The target is the antirestriction protein KlcA from Burkholderiaceae.

Target sequence: MNQTTETHGIVATIVPEDRRMEILPRYFGKHMIRAEFAVYTAMSSLCPTYHGGFWDYVELSNGAFYMTPRLDGPLPITCDGNGYDGEMSSDAAGIVASLFAMNAMAWSTEDPHFTELYHRLLAFVPSHPEAREIFAAVD

Starting nanobody, numbered sequentially along the chain: QVQLQESGGGLVQAGGSLRLSCAASGNIKPNDNMGWYRQAPGKEREFVAGIIKFMILYADSVKGRFTISRDNAKNTVYLQMNSLKPEDTAVYYCAAPERFSLERYWGQGTQVTVSS

Here is the predicted structure of the unmutated complex.
């Protein structure tokens, strides 16, 4: 499929309150506690103004999901490793934190499920309004 | 093409320390993942420690005893291993990513033997 010439609708849907408890087991499986904390750790490292709070879950129609903090933005985001220094919405920052966590879980667990989640979430990024910022941060 | 060379292994008594080094050469970026895995005889290779972009991760069995660090100017990652136990005996492998695939290049390995 040629994603550079078409906008294909990977649909992103905010998970309602009554389904929250099933999401992390569904997507993270037996590693869910570690994966969840990897997301929070990634966010803490990326965003100097982040100090916790409530997170939403967003399901993607291609079989992945991401987590996003409920913060008013734009948020300052820095990635020391690649020199990124900019601002993002909380939605974009959540995608970045989720990608970093999935990358970390893929390496530490060697579970191909995390590699699959990573690539499916990455496939959503080109359609995001902040794609340029997201790609720059995760590069 | 990435090439990885581990060094610093050897024989040590339980409770002792070793420092492993992994020098990387070729097409590697300073912020790419680098990590350590180990394989004991008759067992599958397991993750030990990694710097995954900016995140530092450890296997539960080594937390508080091992420390991973990186010198980006030298493209070298280090594993400081303290309070070594006989169950840490293994061949230790350095790993670096193949770009965009999360697949890994591996070094040749360095033997660590911890005697009781």
């Amino acid at each position: 499929m040629n994603q550079t010439t078409e906008t294909h609708g990977i649909v992103a849907t905010i998970v309602p309150e009554d389904r929250r408890m099933e999401i992390l087991p569904r997507y993270f499986g037996k590693h869910m506690i570690r994966a969840e904390f990897a997301v929070y750790t990634a966010m803490s490292s990326l965003c100097p103004t982040y100090h916790g709070g409530f997170w939403d879950y967003v399901e993607l129609s291609n079989g992945a999901f991401y987590m996003t903090p409920r913060l008013d933005g734009p948020l300052p985001i820095t990635c020391d490793g690649n020199g990124y220094d900019g601002e993002m919405s909380s939605d974009a920052a959540g995608i970045v934190a989720s990608l970093f966590a999935m990358n970390a879980m893929a390496w530490s667990t060697e579970d191909p499920h995390f590699t699959e989640l990573y690539h499916r979430l990455l496939a959503f990024v080109p359609s995001h309004p902040e794609a340029r910022e997201i790609f720059a941060a995760v590069d | 093409q990435v090439q990885l060379q581990e060094s610093g292994g050897g024989l040590v008594q339980a409770g002792g320390s070793l420092r492993l080094s992994c020098a990387a050469s070729g097409n590697i970026k300073p912020n790419d993942n680098m990590g350590w895995y180990r394989q004991a005889p008759g067992k599958e290779r397991e993750f030990v420690a990694g710097i995954i972009k900016f995140m530092i991760l450890y296997a539960d069995s080594v937390k508080g005893r091992f420390t991973i660090s990186r010198d980006n100017a030298k493209n070298t990652v280090y594993l400081q291993m303290n309070s070594l136990k006989p169950e840490d005996t293994a061949v230790y492998y350095c790993a670096a990513p193949e770009r965009f695939s999360l697949e890994r290049y591996w070094g040749q390995g360095t033997q660590v033997t911890v005697s009781s």

All structures and binding outcomes below are predicted by computer modelling, not measured.

## Trial 1

The nanobody mutations G35→Y + F100→Y score far below the starting design, which remains the current lead. Originally, G35 in CDR1 grazes target W107 and F100 in CDR3 grazes target H119. The variant cannot be placed reliably on the target, so its contacts are unknown. A tyrosine in place of glycine may crowd the space beside W107, but the paired change leaves each mutation's share unresolved.

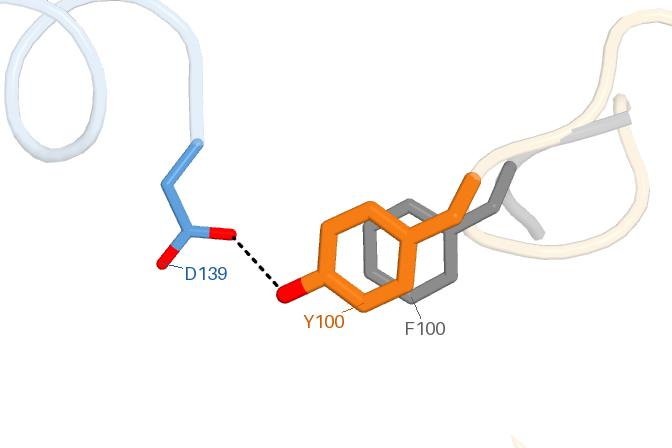
Nanobody F100→Y near target D139, with the old side chain in gray, the new one in orange and target residues in blue. In every panel, a dashed line is a polar contact in that particular model; a bond that most other predictions lack is treated as absent in the text.

## Trial 2

I52→H, in CDR2, is predicted to impair binding and is dropped. The isoleucine rests against N103, A104 and W107 on a target helix, whereas the histidine variant has no dependable binding geometry. A flat, polar ring probably fits this largely nonpolar patch less well than isoleucine does.

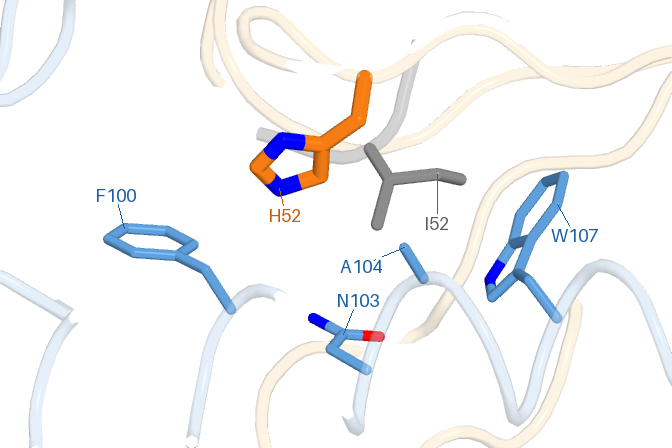
I52→H with target F100, N103, A104 and W107.

## Trial 3

With A96→D in CDR3, predicted binding is much weaker, and alanine stays. A96 makes only marginal contact with target W107, and the model finds no convincing arrangement for the variant. The size of the loss suggests a structural role at the base of the loop, where a larger, charged side chain may be hard to accommodate.

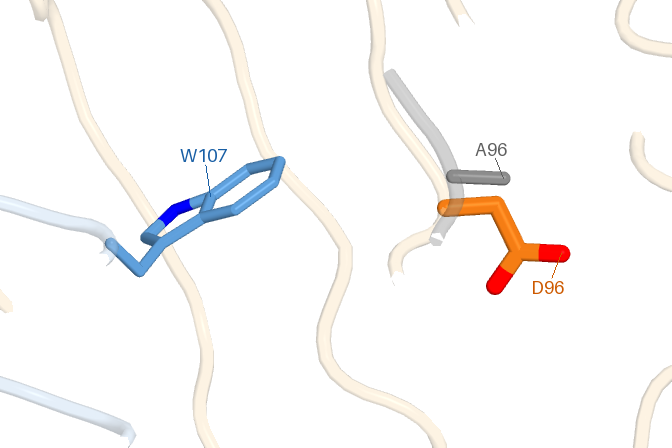
A96→D beside target W107.

## Trial 4

F100→R, in CDR3, is predicted to improve binding, and the variant becomes the current lead. Like the phenylalanine it replaces, the arginine only brushes target H119, so the contacts do not explain the gain. A charged side chain may suit an exposed loop position better than a hydrophobic ring, particularly against an acidic target.

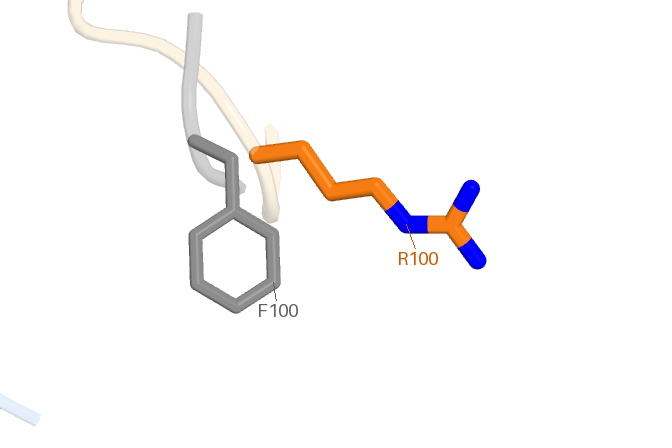
F100→R, with no target residue close enough to be drawn.

## Trial 5

The adjacent CDR3 mutation R99→H scores above the current lead and is carried forward with R100. Neither arginine nor histidine holds a persistent contact with the target here. The differences appear in CDR1, where K29 now lies against the target's C-terminal D139 in addition to forming a salt bridge, while N31 loses its hydrogen bond to the D139 backbone. Any benefit is probably indirect, perhaps through how the loops settle around the target's terminus.

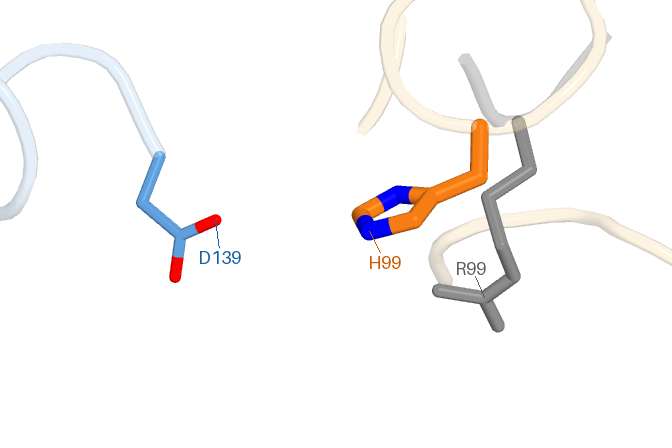
R99→H and target D139.

## Trial 6

P97→V, in CDR3, is expected to hurt binding severely and is not kept. Valine contacts target W107, as proline does. Elsewhere, nanobody N31 regains its hydrogen bond to the target D139 backbone, the backbone of H99 bonds to target Y118, and R100 forms a salt bridge with D139. In exchange, nanobody K29 loses its close packing against D139, and R104 loses its salt bridge with target E110.

The new polar contacts evidently do not compensate. Proline restricts the backbone, and the rearrangement suggests that it holds CDR3 in a shape that valine cannot maintain.

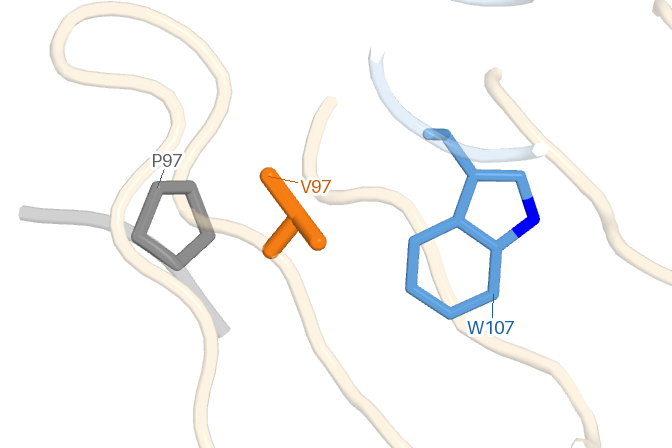
P97→V against target W107.

## Trial 7

Together, the CDR1 mutations K29→S + N33→P are predicted to be very damaging, and both are discarded. In the current lead, K29 forms a salt bridge with target D139, while N33 hydrogen-bonds to target N103 and touches W107. No trustworthy complex emerges for the variant. Serine lacks the charge and reach of lysine, and proline may distort the backbone beside W107. Either or both could account for the result.

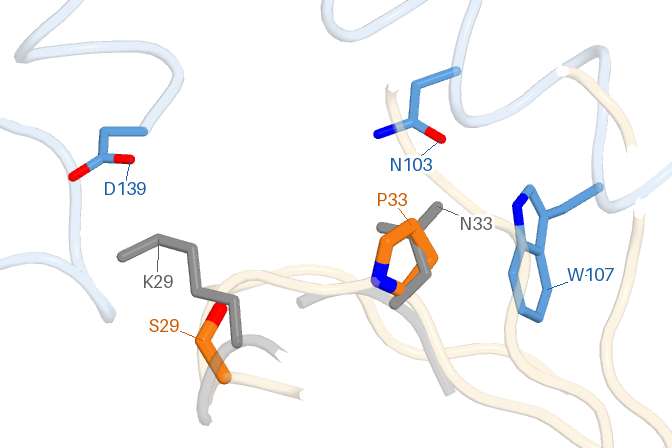
K29→S + N33→P laid onto the earlier design's pose, with target N103, W107 and D139.

## Trial 8

K53→L, in CDR2, scores below the current lead, so lysine is retained. Leucine preserves the lysine's contact with target F100 and adds one with target N103. Meanwhile, nanobody R100 gains a salt bridge with target D139, and K29 no longer nestles against that residue. The local contacts offer no clear reason for the decline. Lysine may be useful because it combines a nonpolar stem with a positive charge near the target's acidic terminus.

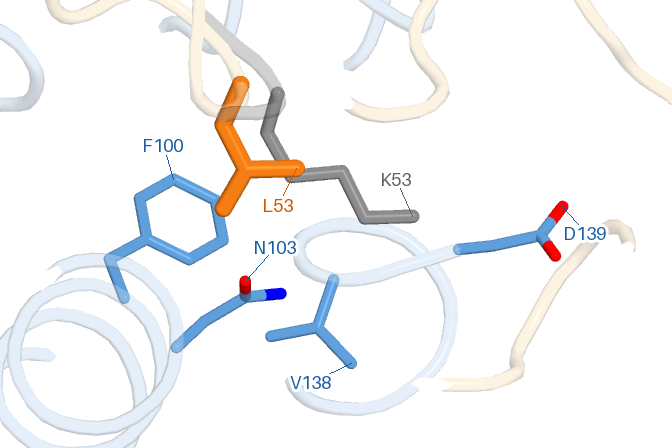
K53→L with target F100, N103, V138 and D139.

## Trial 9

Predicted binding is weaker with the conservative CDR2 mutation I52→L, which is rejected. Leucine still meets target A104 and W107 but loses N103. Nanobody F54 gains contacts with target T41 and A104, and H99 gains a hydrogen bond to target D139. Lost are the packing of nanobody K29 against D139, the hydrogen bond from N33 to target N103, and the salt bridge from framework R45 to target E110. Since leucine and isoleucine are isomers, this widespread shift suggests that side-chain shape at position 52 helps seat the nanobody.

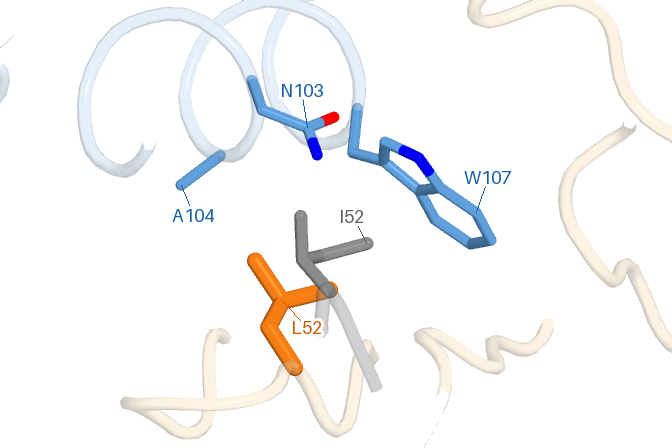
I52→L with target N103, A104 and W107.

## Trial 10

I52→V is expected to hurt binding, and the current lead is unchanged. Valine retains the contacts with target N103, A104 and W107, although nanobody R104 loses its salt bridge with target E110. Valine branches like isoleucine but is one carbon shorter, so it may fill the site less completely. Taken with histidine and leucine, this points to a preference for both the size and the branching of isoleucine.

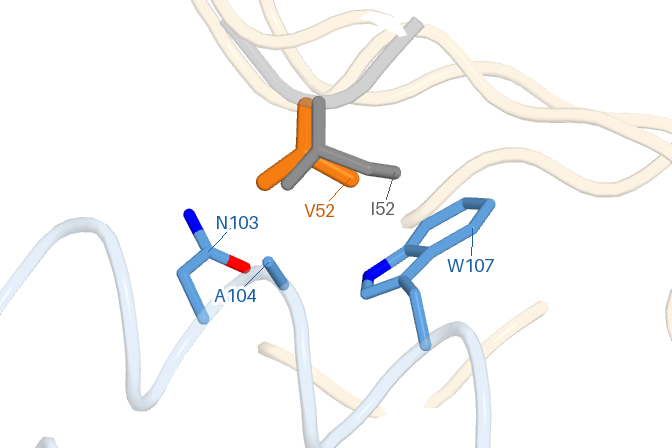
I52→V with target N103, A104 and W107.

## Trial 11

L57→D, in CDR2, is predicted to impair binding and is set aside. Leucine covers target A104, whereas aspartate gives up that contact for a salt bridge with target R34. At target D139, nanobody R100 gains a salt bridge while K29 loses both its salt bridge and its packing. The new ion pairs, probably exposed to solvent, appear to be worth less than the nonpolar contact and the K29 interactions they replace.

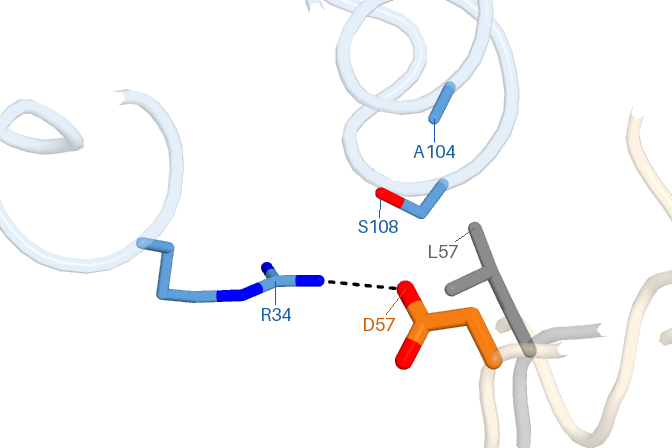
L57→D with target R34, A104 and S108.

## Trial 12

A96→P scores far below the current lead, and alanine is again retained. The light contact with target W107 gives way to a complex too uncertain to interpret. Proline removes a backbone hydrogen-bond donor and may distort the strand entering CDR3. As with aspartate, the result suggests that this position matters more for the nanobody's local structure than for direct contact.

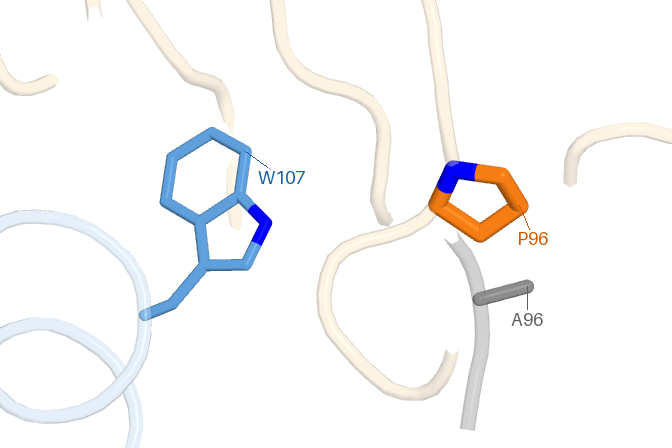
A96→P beside target W107.

## Trial 13

On its own, G35→L in CDR1 is predicted to be highly damaging and is not adopted. Glycine sits just within reach of target W107, and with leucine the model cannot settle on a binding mode. This agrees with the tyrosine-containing variant in trial 1. The absence of a side chain probably leaves room for the target's tryptophan, which a bulky residue would displace.

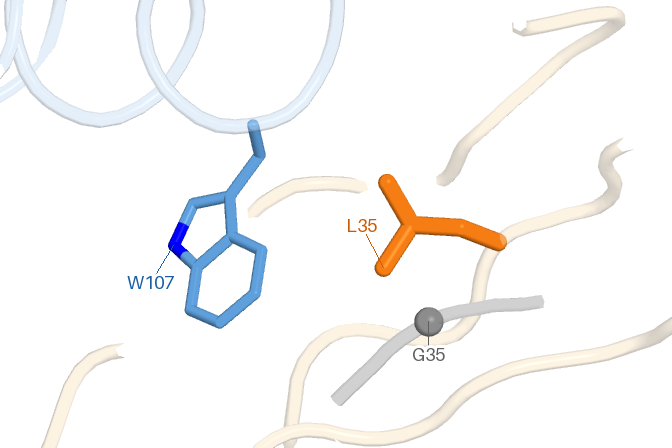
G35→L beside target W107.

## Trial 14

N33→S + F54→R, in CDR1 and CDR2 respectively, is predicted to improve binding, and this variant becomes the current lead. S33 keeps the contact with target W107 but lacks the asparagine's hydrogen bond to target N103. R54 preserves the phenylalanine's packing against target S45, L46, C79 and F100. It also hydrogen-bonds to the S45 side chain and the backbones of S45 and T78, and forms a salt bridge with target D80.

Elsewhere, nanobody K29 gains a hydrogen bond to the target D139 backbone, M55 reaches target A38, and L102 meets target H119. Nanobody R104 no longer rests against target E110. Arginine seems well matched to its site, with a long stem for the nonpolar surface and a charged tip for the polar rim. It is a plausible source of the gain, although neither mutation is tested alone.

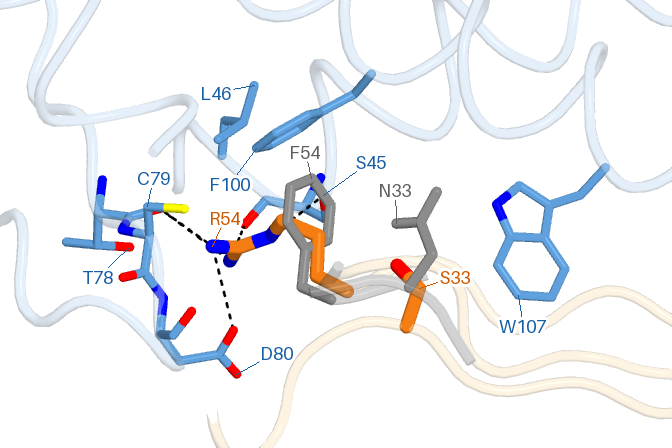
N33→S + F54→R with target S45, L46, T78, C79, D80, F100 and W107.

## Trial 15

R54→S + R104→W, in CDR2 and CDR3, gives much weaker predicted binding, and both arginines are kept. In the current lead, R54 spans the site from target F100 to D80, and nanobody R104 lies against target W107. The variant's position on the target is unresolved. Serine is too short to reproduce the R54 network, and a new tryptophan could crowd W107, but their effects cannot be separated.

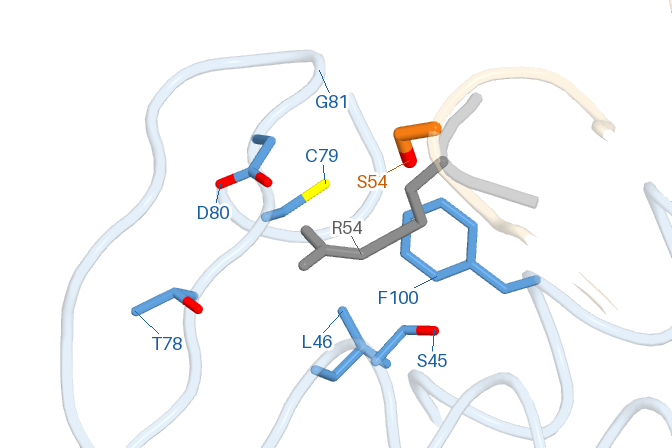
R54→S with target S45, L46, T78, C79, D80, G81 and F100.

## Final design and target preferences

The best design carries N33→S + F54→R + R99→H + F100→R. It scores far above the starting nanobody, and its predicted interface is of moderate confidence.

Final sequence: QVQLQESGGGLVQAGGSLRLSCAASGNIKPNDSMGWYRQAPGKEREFVAGIIKRMILYADSVKGRFTISRDNAKNTVYLQMNSLKPEDTAVYYCAAPEHRSLERYWGQGTQVTVSS

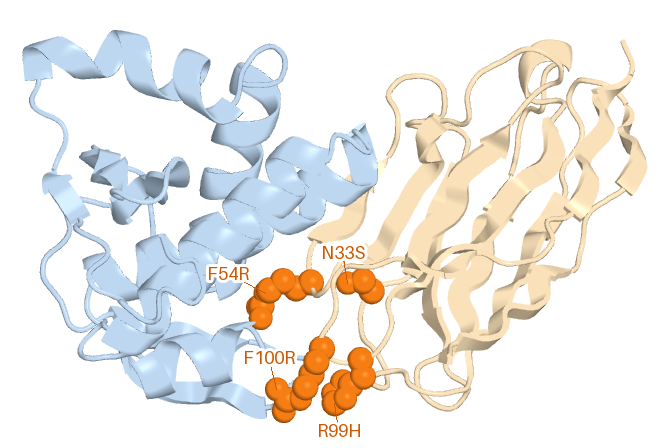
The final complex, with the target in pale blue, the nanobody in pale orange and the side chains that differ from the start as orange spheres.

The predictions favor a close fit around target W107, which is surrounded by nanobody S33, Y37, F47, I52, A95, P97 and R104, with Y37 also hydrogen-bonding to its backbone. The preferred residues in this region are glycine at 35, isoleucine at 52, alanine at 96 and proline at 97. Nonpolar side chains extend the interface along the target's helices: nanobody M55 covers A38, T41, A42, F100 and A104, L57 also meets A104, and L102 lies against T115, Y118 and H119.

Around this core, the predictions favor long, positively charged side chains. Nanobody R54, introduced together with S33, joins nonpolar packing to a salt bridge with target D80. Nanobody K29 pairs with target D139, R45 pairs with target E110, and K53 rests against target F100. In CDR3, histidine at 99 and arginine at 100 are favored despite making little direct contact.

The predictions argue against bulk at nanobody position 35, aspartate or proline at 96, aspartate at 57, leucine at 53, and even conservative replacements of I52 or the loss of P97. Extra hydrogen bonds and salt bridges are not expected to help when they come at the cost of the existing fit.